# Side-chain preferences at the interface of a minibinder and a ferritin family protein

The target is a ferritin family protein from a Clostridiaceae bacterium. Its binding site is a helical surface where aliphatic and aromatic side chains lie among charged ones, and the binder is an 84-residue miniprotein that meets it with two helices and their connecting loop. All structures, and all verdicts on whether an edit strengthens, weakens or maintains binding, are computed rather than measured.

Target sequence: MRKDLEILQQGMLNEVEGATFYRLAAEKAEDEEIKENFLTLAEEEDSHYSYLKKMFEAIAEDKKVDFESFVNQVDSPKIFRWGMKEADNPELLVTVYGLAIQNEKKSIDFYRDMQKEVESEDVLKLLKQLEEWEYAHLKQFLPLYDYYKDEWWSDQSFAPF

Starting binder sequence: DESILRTLFKILRFADIIGVSFSDLFRYIYEVFVRFDIDAEEAKYYFSRLAEHRDSFSDEVKEFLEDGDILEAFKELIEQEENQ

Predicted complex (target, then binder):
Amino acid sequence: MRKDLEILQQGMLNEVEGATFYRLAAEKAEDEEIKENFLTLAEEEDSHYSYLKKMFEAIAEDKKVDFESFVNQVDSPKIFRWGMKEADNPELLVTVYGLAIQNEKKSIDFYRDMQKEVESEDVLKLLKQLEEWEYAHLKQFLPLYDYYKDEWWSDQSFAPF
Amino acid sequence: DESILRTLFKILRFADIIGVSFSDLFRYIYEVFVRFDIDAEEAKYYFSRLAEHRDSFSDEVKEFLEDGDILEAFKELIEQEENQ
């Protein structure tokens, strides 16, 4: 169980990183709908943090967790309307969406790899659910990145990322 | 520990790449300290460790890290939270 606590703590750190990134991205959003999407994503990452913290506290205190009730009450991640319109600053959008992809892939890899290491069945179920939730986020960014990467390359020199 | 420091570094890197106000950067770092129960002496330690790498950031982030009033503000807020 100490290994499970370490995994849960690292998961909490990953979610704070993600929430912070989305709030920074919201500050630079070109329009209000995109800004609201990023703010909502930050709130979803904060919810992931809260689930990890509750599990951490329950295991650290050797308390029962009704994980099935907990997980079954959580809504699926929101699928946002992002738009693939002409951008005022495609270089910034390529950077932001690229970082989003990197952050989500890091979280997916962490939750997937740690499923092999955890001892608690309740932690395993949580990590599986988090992997699925983060994958839903990743899937939204892949076409955005590709679209604005092509726009940016056609207009200007490619900047490595 | 090292994991917390890595997260704080990532936050500074995001701020460096995307841009952020000092008040927002302060808030994001303070949130890490509160969420992970970092006391005032630990916060001083983490801030000093981040400051060792200040030359690797933009001038704006470097100025944030070198501002003695910011470190003091972290310590005061953390001590207020601990005392309720």

Each mutant is made from, and compared with, the working design, meaning the best design found up to that point.

## The helices facing target Glu17 and Glu27

With K10R and V32T, predicted binding is essentially unchanged. In helix 1, binder Arg10 adds a salt bridge to target Glu17 and a hydrogen bond to Asn103, but remains near the like charge of target Lys106. In helix 2, Thr32 only grazes target Val16, as valine does. The added bonds bring no net advantage, and neither edit is kept.

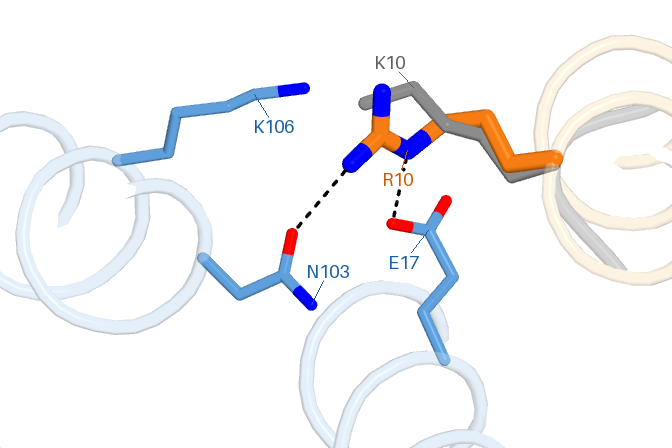
K10R beside target Glu17, Asn103 and Lys106, with the old side chain in gray, the new one in orange and target residues in blue. Throughout, dashed lines are the polar contacts of just the one model drawn; the description keeps to bonds found in a majority of the models.

F14Y with Y28H gives a predicted gain and becomes the working design. Binder Tyr14 retains the phenylalanine's contact with target Phe21, leaves Leu24, and hydrogen bonds to Glu17 and Asn103. Binder His28 still lies against target Thr20, Arg23 and Leu24 and adds a hydrogen bond to Glu27, which also gains a salt bridge from binder Arg27. Both rings plausibly help by combining packing with polar bonding, although their contributions cannot be separated.

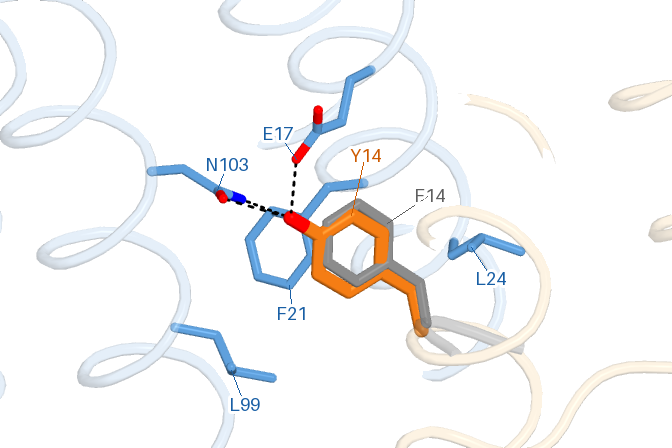
F14Y among target Glu17, Phe21, Leu24, Leu99 and Asn103.

## Binder position 35 and the middle of the site

Y14V and R35W together produce a large predicted loss. Binder Val14 touches target Phe21 and Leu24 but cannot supply the tyrosine's hydrogen bonds. Trp35 gives up the arginine's salt bridge to target Asp46 and its packing against Val16 and Tyr49, leaving a backbone hydrogen bond to Tyr49. The start of binder helix 1 also loses its hold on target Gln10 and Leu13.

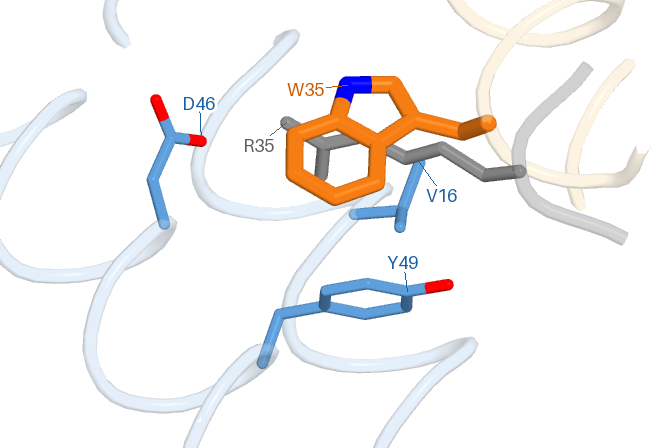
R35W with target Val16, Asp46 and Tyr49.

Computed binding goes down with I18L and R35S. Binder Ile18 rests against target Phe21, Leu24 and Lys28, whereas the differently branched leucine packs only against Leu24, with a backbone hydrogen bond to Lys28. The short, neutral Ser35 loses both the arginine's packing and its pairing with target Asp46. Either change could account for the decline.

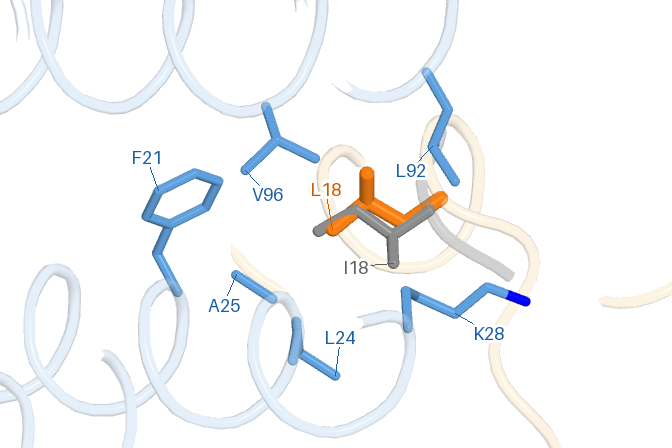
I18L near target Phe21, Leu24, Lys28 and Val96.

The H28E and R35P mutant comes out far behind in the prediction. Binder Glu28 trades the hydrogen bond to target Glu27 for one to Thr20 and a salt bridge to Arg23. Pro35 retains only contact with target Tyr49. Proline lacks an amide hydrogen and may strain helix 2, which, along with the missing bridge to target Asp46, could outweigh the new charge pair.

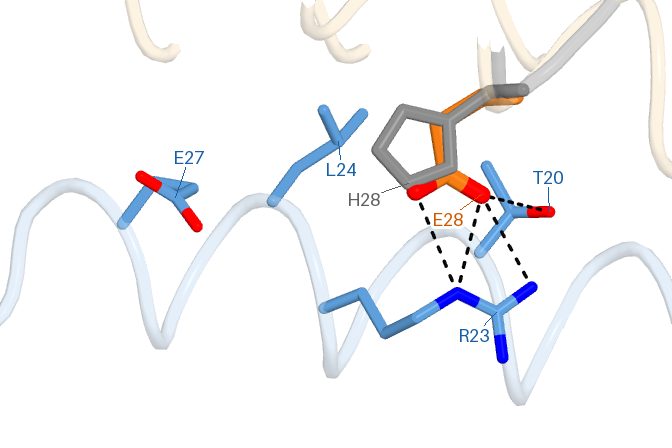
H28E facing target Thr20, Arg23, Leu24 and Glu27.

Combining K10R with R35N is predicted to diminish binding. Binder Arg10 again forms a salt bridge with target Glu17, while Asn35 stays against target Tyr49 but loses Val16 and Asp46. Removing Arg35 also removes a like-charge approach to target Arg23, so the result suggests that this arginine's favorable contacts are worth more than that repulsion costs.

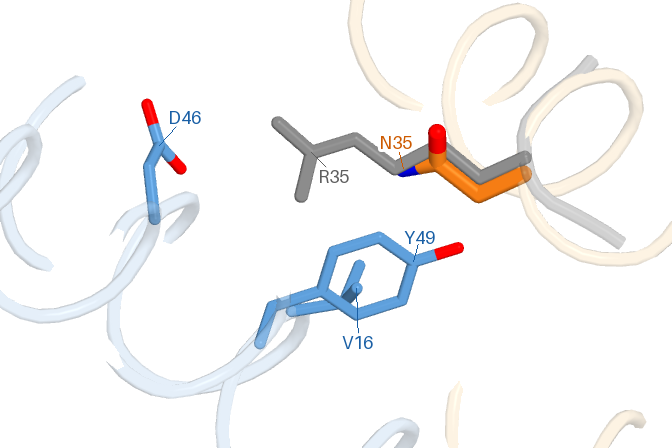
R35N alongside target Val16, Asp46 and Tyr49.

## Binder position 14 and the flanking hydrophobic contacts

Y14K with V20A leaves predicted binding about level, and the working design stands. Binder Lys14 reproduces much of the tyrosine's role, laying its aliphatic stem against target Phe21 while forming a salt bridge to Glu17 and a hydrogen bond to Asn103. In the loop, Ala20 keeps only a trace of the valine's contact with target Leu24. An aromatic ring at position 14 therefore appears dispensable here.

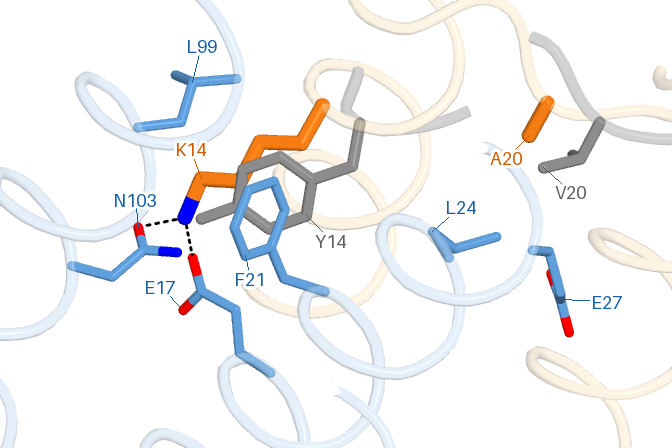
Y14K and V20A with target Glu17, Phe21, Leu24 and Asn103.

Predicted binding is sharply reduced by Y14F and I18P. Without the hydroxyl, binder Phe14 packs broadly but makes no hydrogen bonds to target Glu17 or Asn103. Pro18 leaves the isoleucine's site for target Leu92 and Thr95, and binder His28 loses its bond to target Glu27. These shifts suggest a rearranged interface, perhaps because proline distorts the end of helix 1.

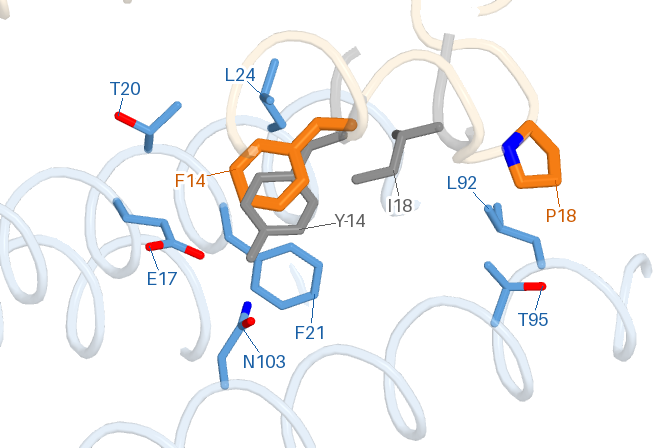
Y14F and I18P with target Glu17, Phe21, Leu92, Thr95 and Asn103.

T7Y paired with R35Y brings a steep predicted loss. In the working design, binder Thr7 touches target Leu13 and binder Arg35 pairs with target Asp46. The mutant cannot be placed reliably on the target, so there are no new contacts from which to explain the result.

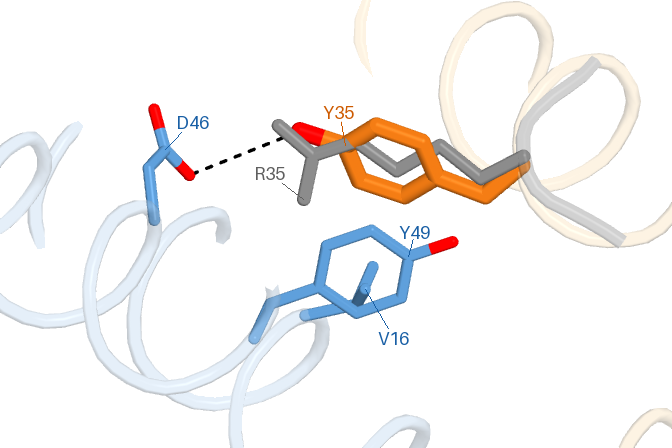
R35Y and target Val16, Asp46 and Tyr49.

Computed binding falls markedly with Y14R and F36N. Binder Arg14 pairs with target Glu17 and touches Phe21 but, unlike tyrosine or lysine, misses Asn103. Binder Phe36 covers target Met12, Leu13, Val16 and Tyr49, whereas asparagine scarcely reaches Leu13. A small polar amide is probably a poor match for that hydrophobic patch, though both edits may contribute.

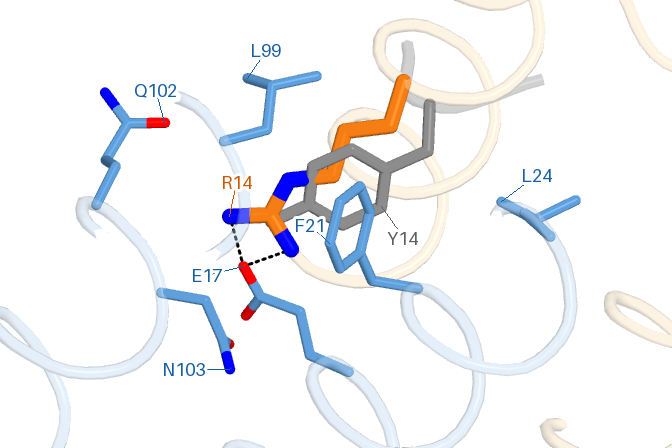
Y14R near target Glu17, Phe21, Leu99 and Asn103.

## The surface around target Leu24 and Glu27

D24Q and H28T come out behind in the prediction. Binder Gln24 removes a negative charge from beside target Glu27 but makes little contact of its own. Thr28 reaches only target Thr20, giving up Arg23, Leu24 and the hydrogen bond to Glu27, and the salt bridge from binder Arg27 disappears too. Any relief of repulsion seems too small to offset these losses.

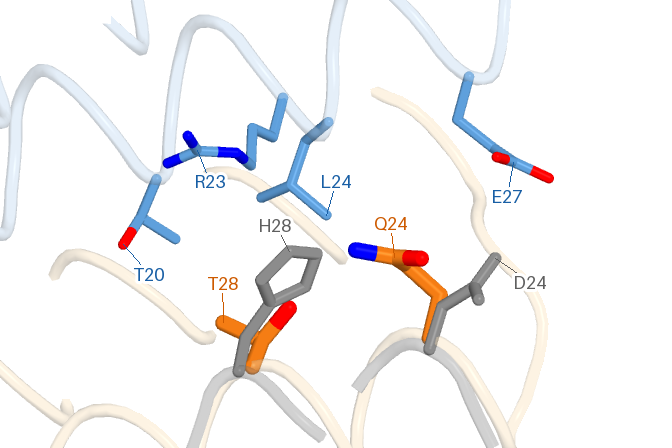
H28T and D24Q opposite target Thr20, Arg23, Leu24 and Glu27.

For I18F with D24W, the outcome is a predicted loss. Binder Phe18 keeps the isoleucine's partners and extends to target Leu92, Val96 and Leu99, while Trp24 exchanges the aspartate's approach to target Glu27 for Thr20 and Leu24. However, binder Tyr14 parts from target Glu17, and binder Ile11 from target Thr20. The added bulk may gain hydrophobic contact at the expense of the fit of helix 1.

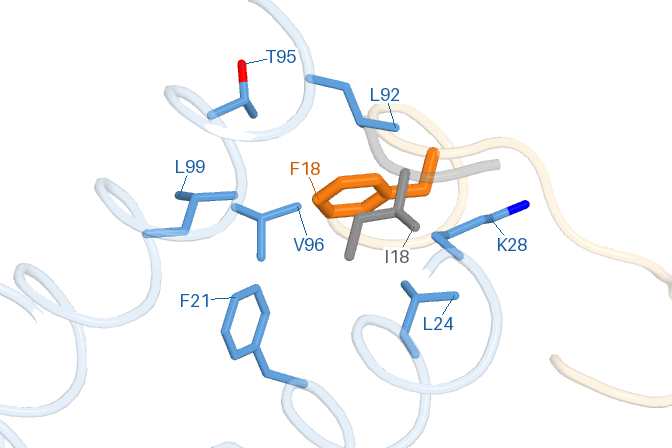
I18F among target Phe21, Leu24, Lys28, Leu92, Val96 and Leu99.

## The patch at target Leu13 and Val16, and the binder loop

T7V with V32A reduces predicted binding. Binder Val7 adds target Glu17 to the threonine's contact with Leu13, while Ala32 loses an already marginal contact with target Val16. Nearby, binder Ser3, Ile4 and Phe36 separate from target Gln10, Leu13 and Met12, respectively, suggesting that these small edits loosen this end of the interface.

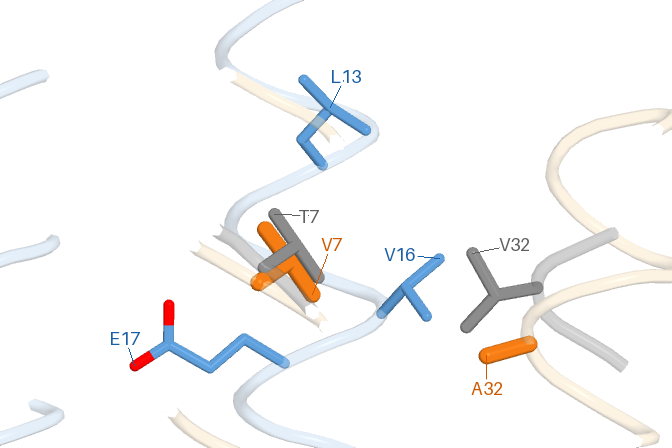
T7V and V32A beside target Leu13, Val16 and Glu17.

The V32S and R35Q mutant also trails the working design in the prediction. Binder Ser32, like valine, only brushes the target. Gln35 preserves the arginine's packing against target Val16 and Tyr49 but lacks the salt bridge to Asp46 and the backbone hydrogen bond to Tyr49. This is consistent with a role for charge at position 35, although the serine may share responsibility.

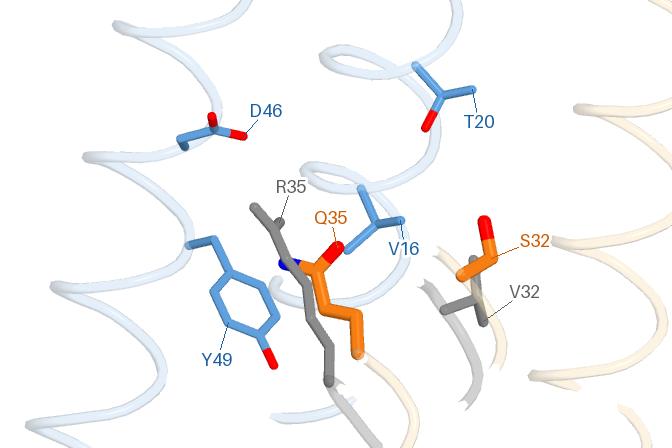
R35Q and V32S with target Val16, Thr20, Asp46 and Tyr49.

T7V and V20I are predicted to diminish binding greatly. Binder Val7 again touches target Leu13 and Glu17. Ile20 sits against target Leu24 as valine does, but binder Ile18 loses its own contact with that leucine. Crowding at the loop is possible, yet such modest changes do not explain the size of the loss.

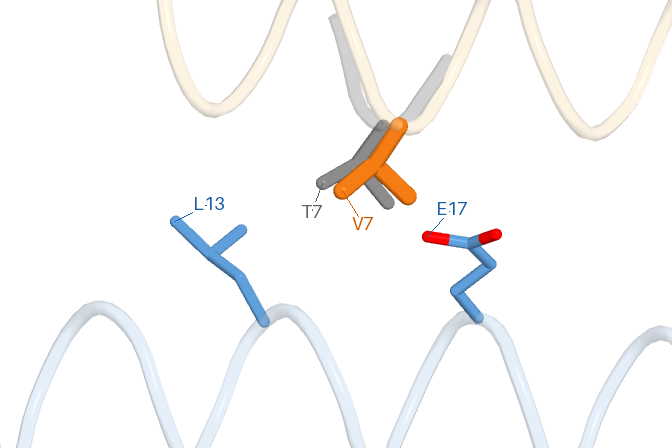
T7V next to target Leu13 and Glu17.

A large predicted loss follows from I18L and F36H. Binder Leu18 again keeps target Leu24 while losing the packing against Phe21 and Lys28. His36 retains only target Leu13 from the patch that phenylalanine covers. Hydrophobic contact thus thins at both ends of the site, which may explain the severity.

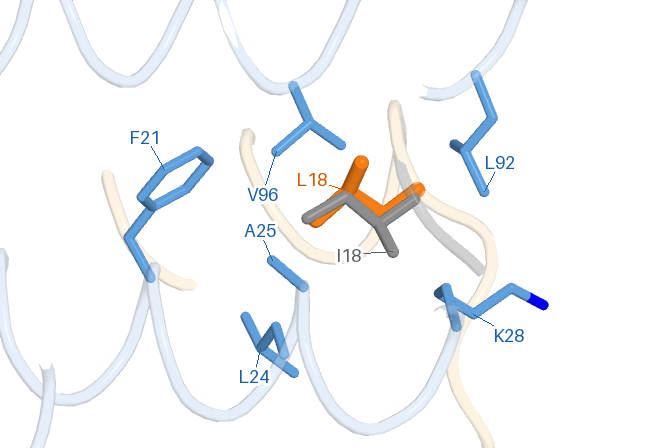
I18L with target Phe21, Leu24, Ala25 and Lys28.

K10R with F36I comes out ahead in the prediction, and both edits enter the working design. Binder Arg10 adds the salt bridge to target Glu17. Ile36 covers less than phenylalanine but keeps a nonpolar side chain on target Leu13 and Val16, while binder Ile11, Ala15 and Val32 settle against target Glu17, Leu24 and Val16, respectively. Isoleucine may let the helices seat more closely. K10R gives no gain in its earlier pairings, but neither edit is tested alone.

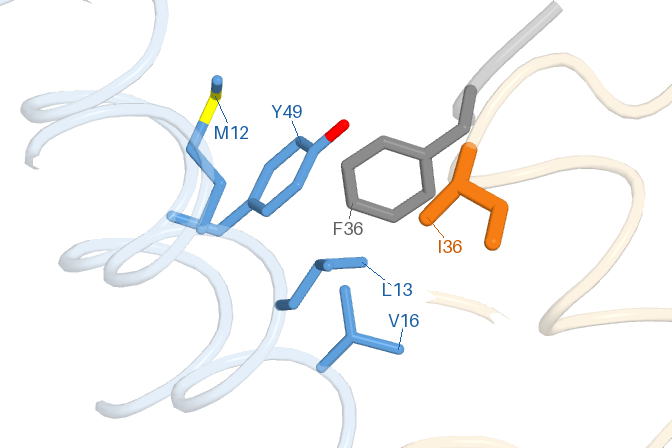
F36I facing target Met12, Leu13, Val16 and Tyr49.

With G19W and H28M, computed binding drops far below that of the updated working design. Binder Gly19 hardly meets target Lys28, and tryptophan adds only a backbone hydrogen bond to it. Met28 lies against target Thr20 and Leu24 but loses the histidine's contact with Arg23 and hydrogen bond to Glu27. The missing polar bond may matter, as may the loss of glycine's flexibility in the loop.

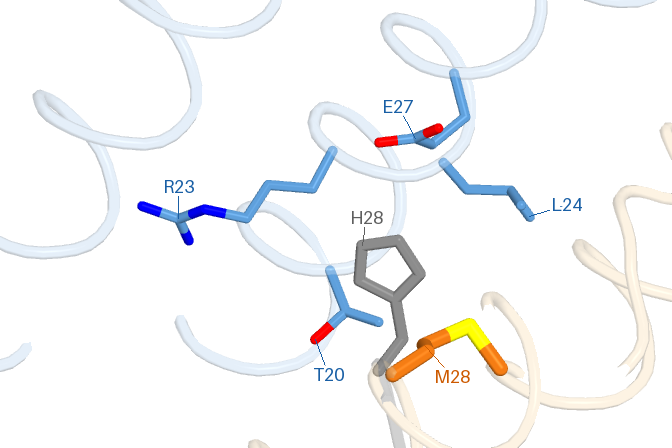
H28M near target Thr20, Arg23, Leu24 and Glu27.

## The interface as a whole

The best design overall carries K10R, F14Y, Y28H and F36I. Its predicted binding is improved over the start, and its interface is modelled with confidence.

Final binder sequence: DESILRTLFRILRYADIIGVSFSDLFRHIYEVFVRIDIDAEEAKYYFSRLAEHRDSFSDEVKEFLEDGDILEAFKELIEQEENQ

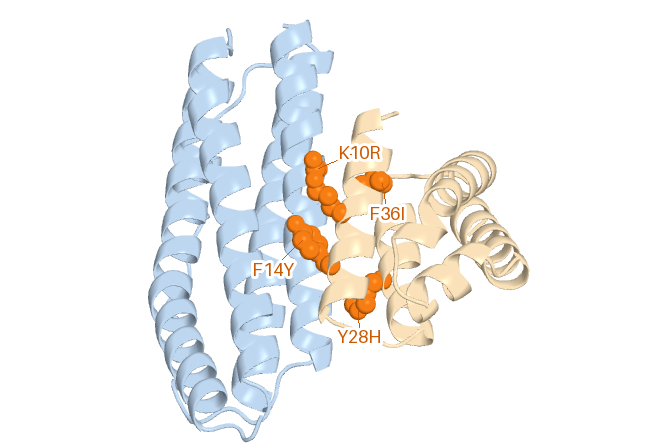
The final complex, with the target in pale blue, the binder in pale orange and the side chains that differ from the start as orange spheres.

The predictions favor a binder that covers the target's hydrophobic surface with closely fitting side chains and offers polar partners to its acidic residues. Because the edits come in pairs, preferences at single positions remain inferences. On helix 1, position 14 is best served by a residue that lies against target Phe21 and bonds to both Glu17 and Asn103, as tyrosine and lysine do. Binder Arg10 offers a further partner for target Glu17, and binder Ile18 and Val20 cover target Leu24.

On helix 2, the favored residues are histidine at 28, which joins binder Arg27 in engaging target Glu27, arginine at 35 for target Asp46 and Tyr49, and a nonpolar residue such as isoleucine at 36 for target Leu13 and Val16. Every mutant that replaces binder Ile18, His28 or Arg35 shows a predicted loss, as does every one that replaces Thr7. The predictions also argue against proline in the helices, polar side chains at 36, and extra bulk in or near the loop, even where that bulk adds contacts.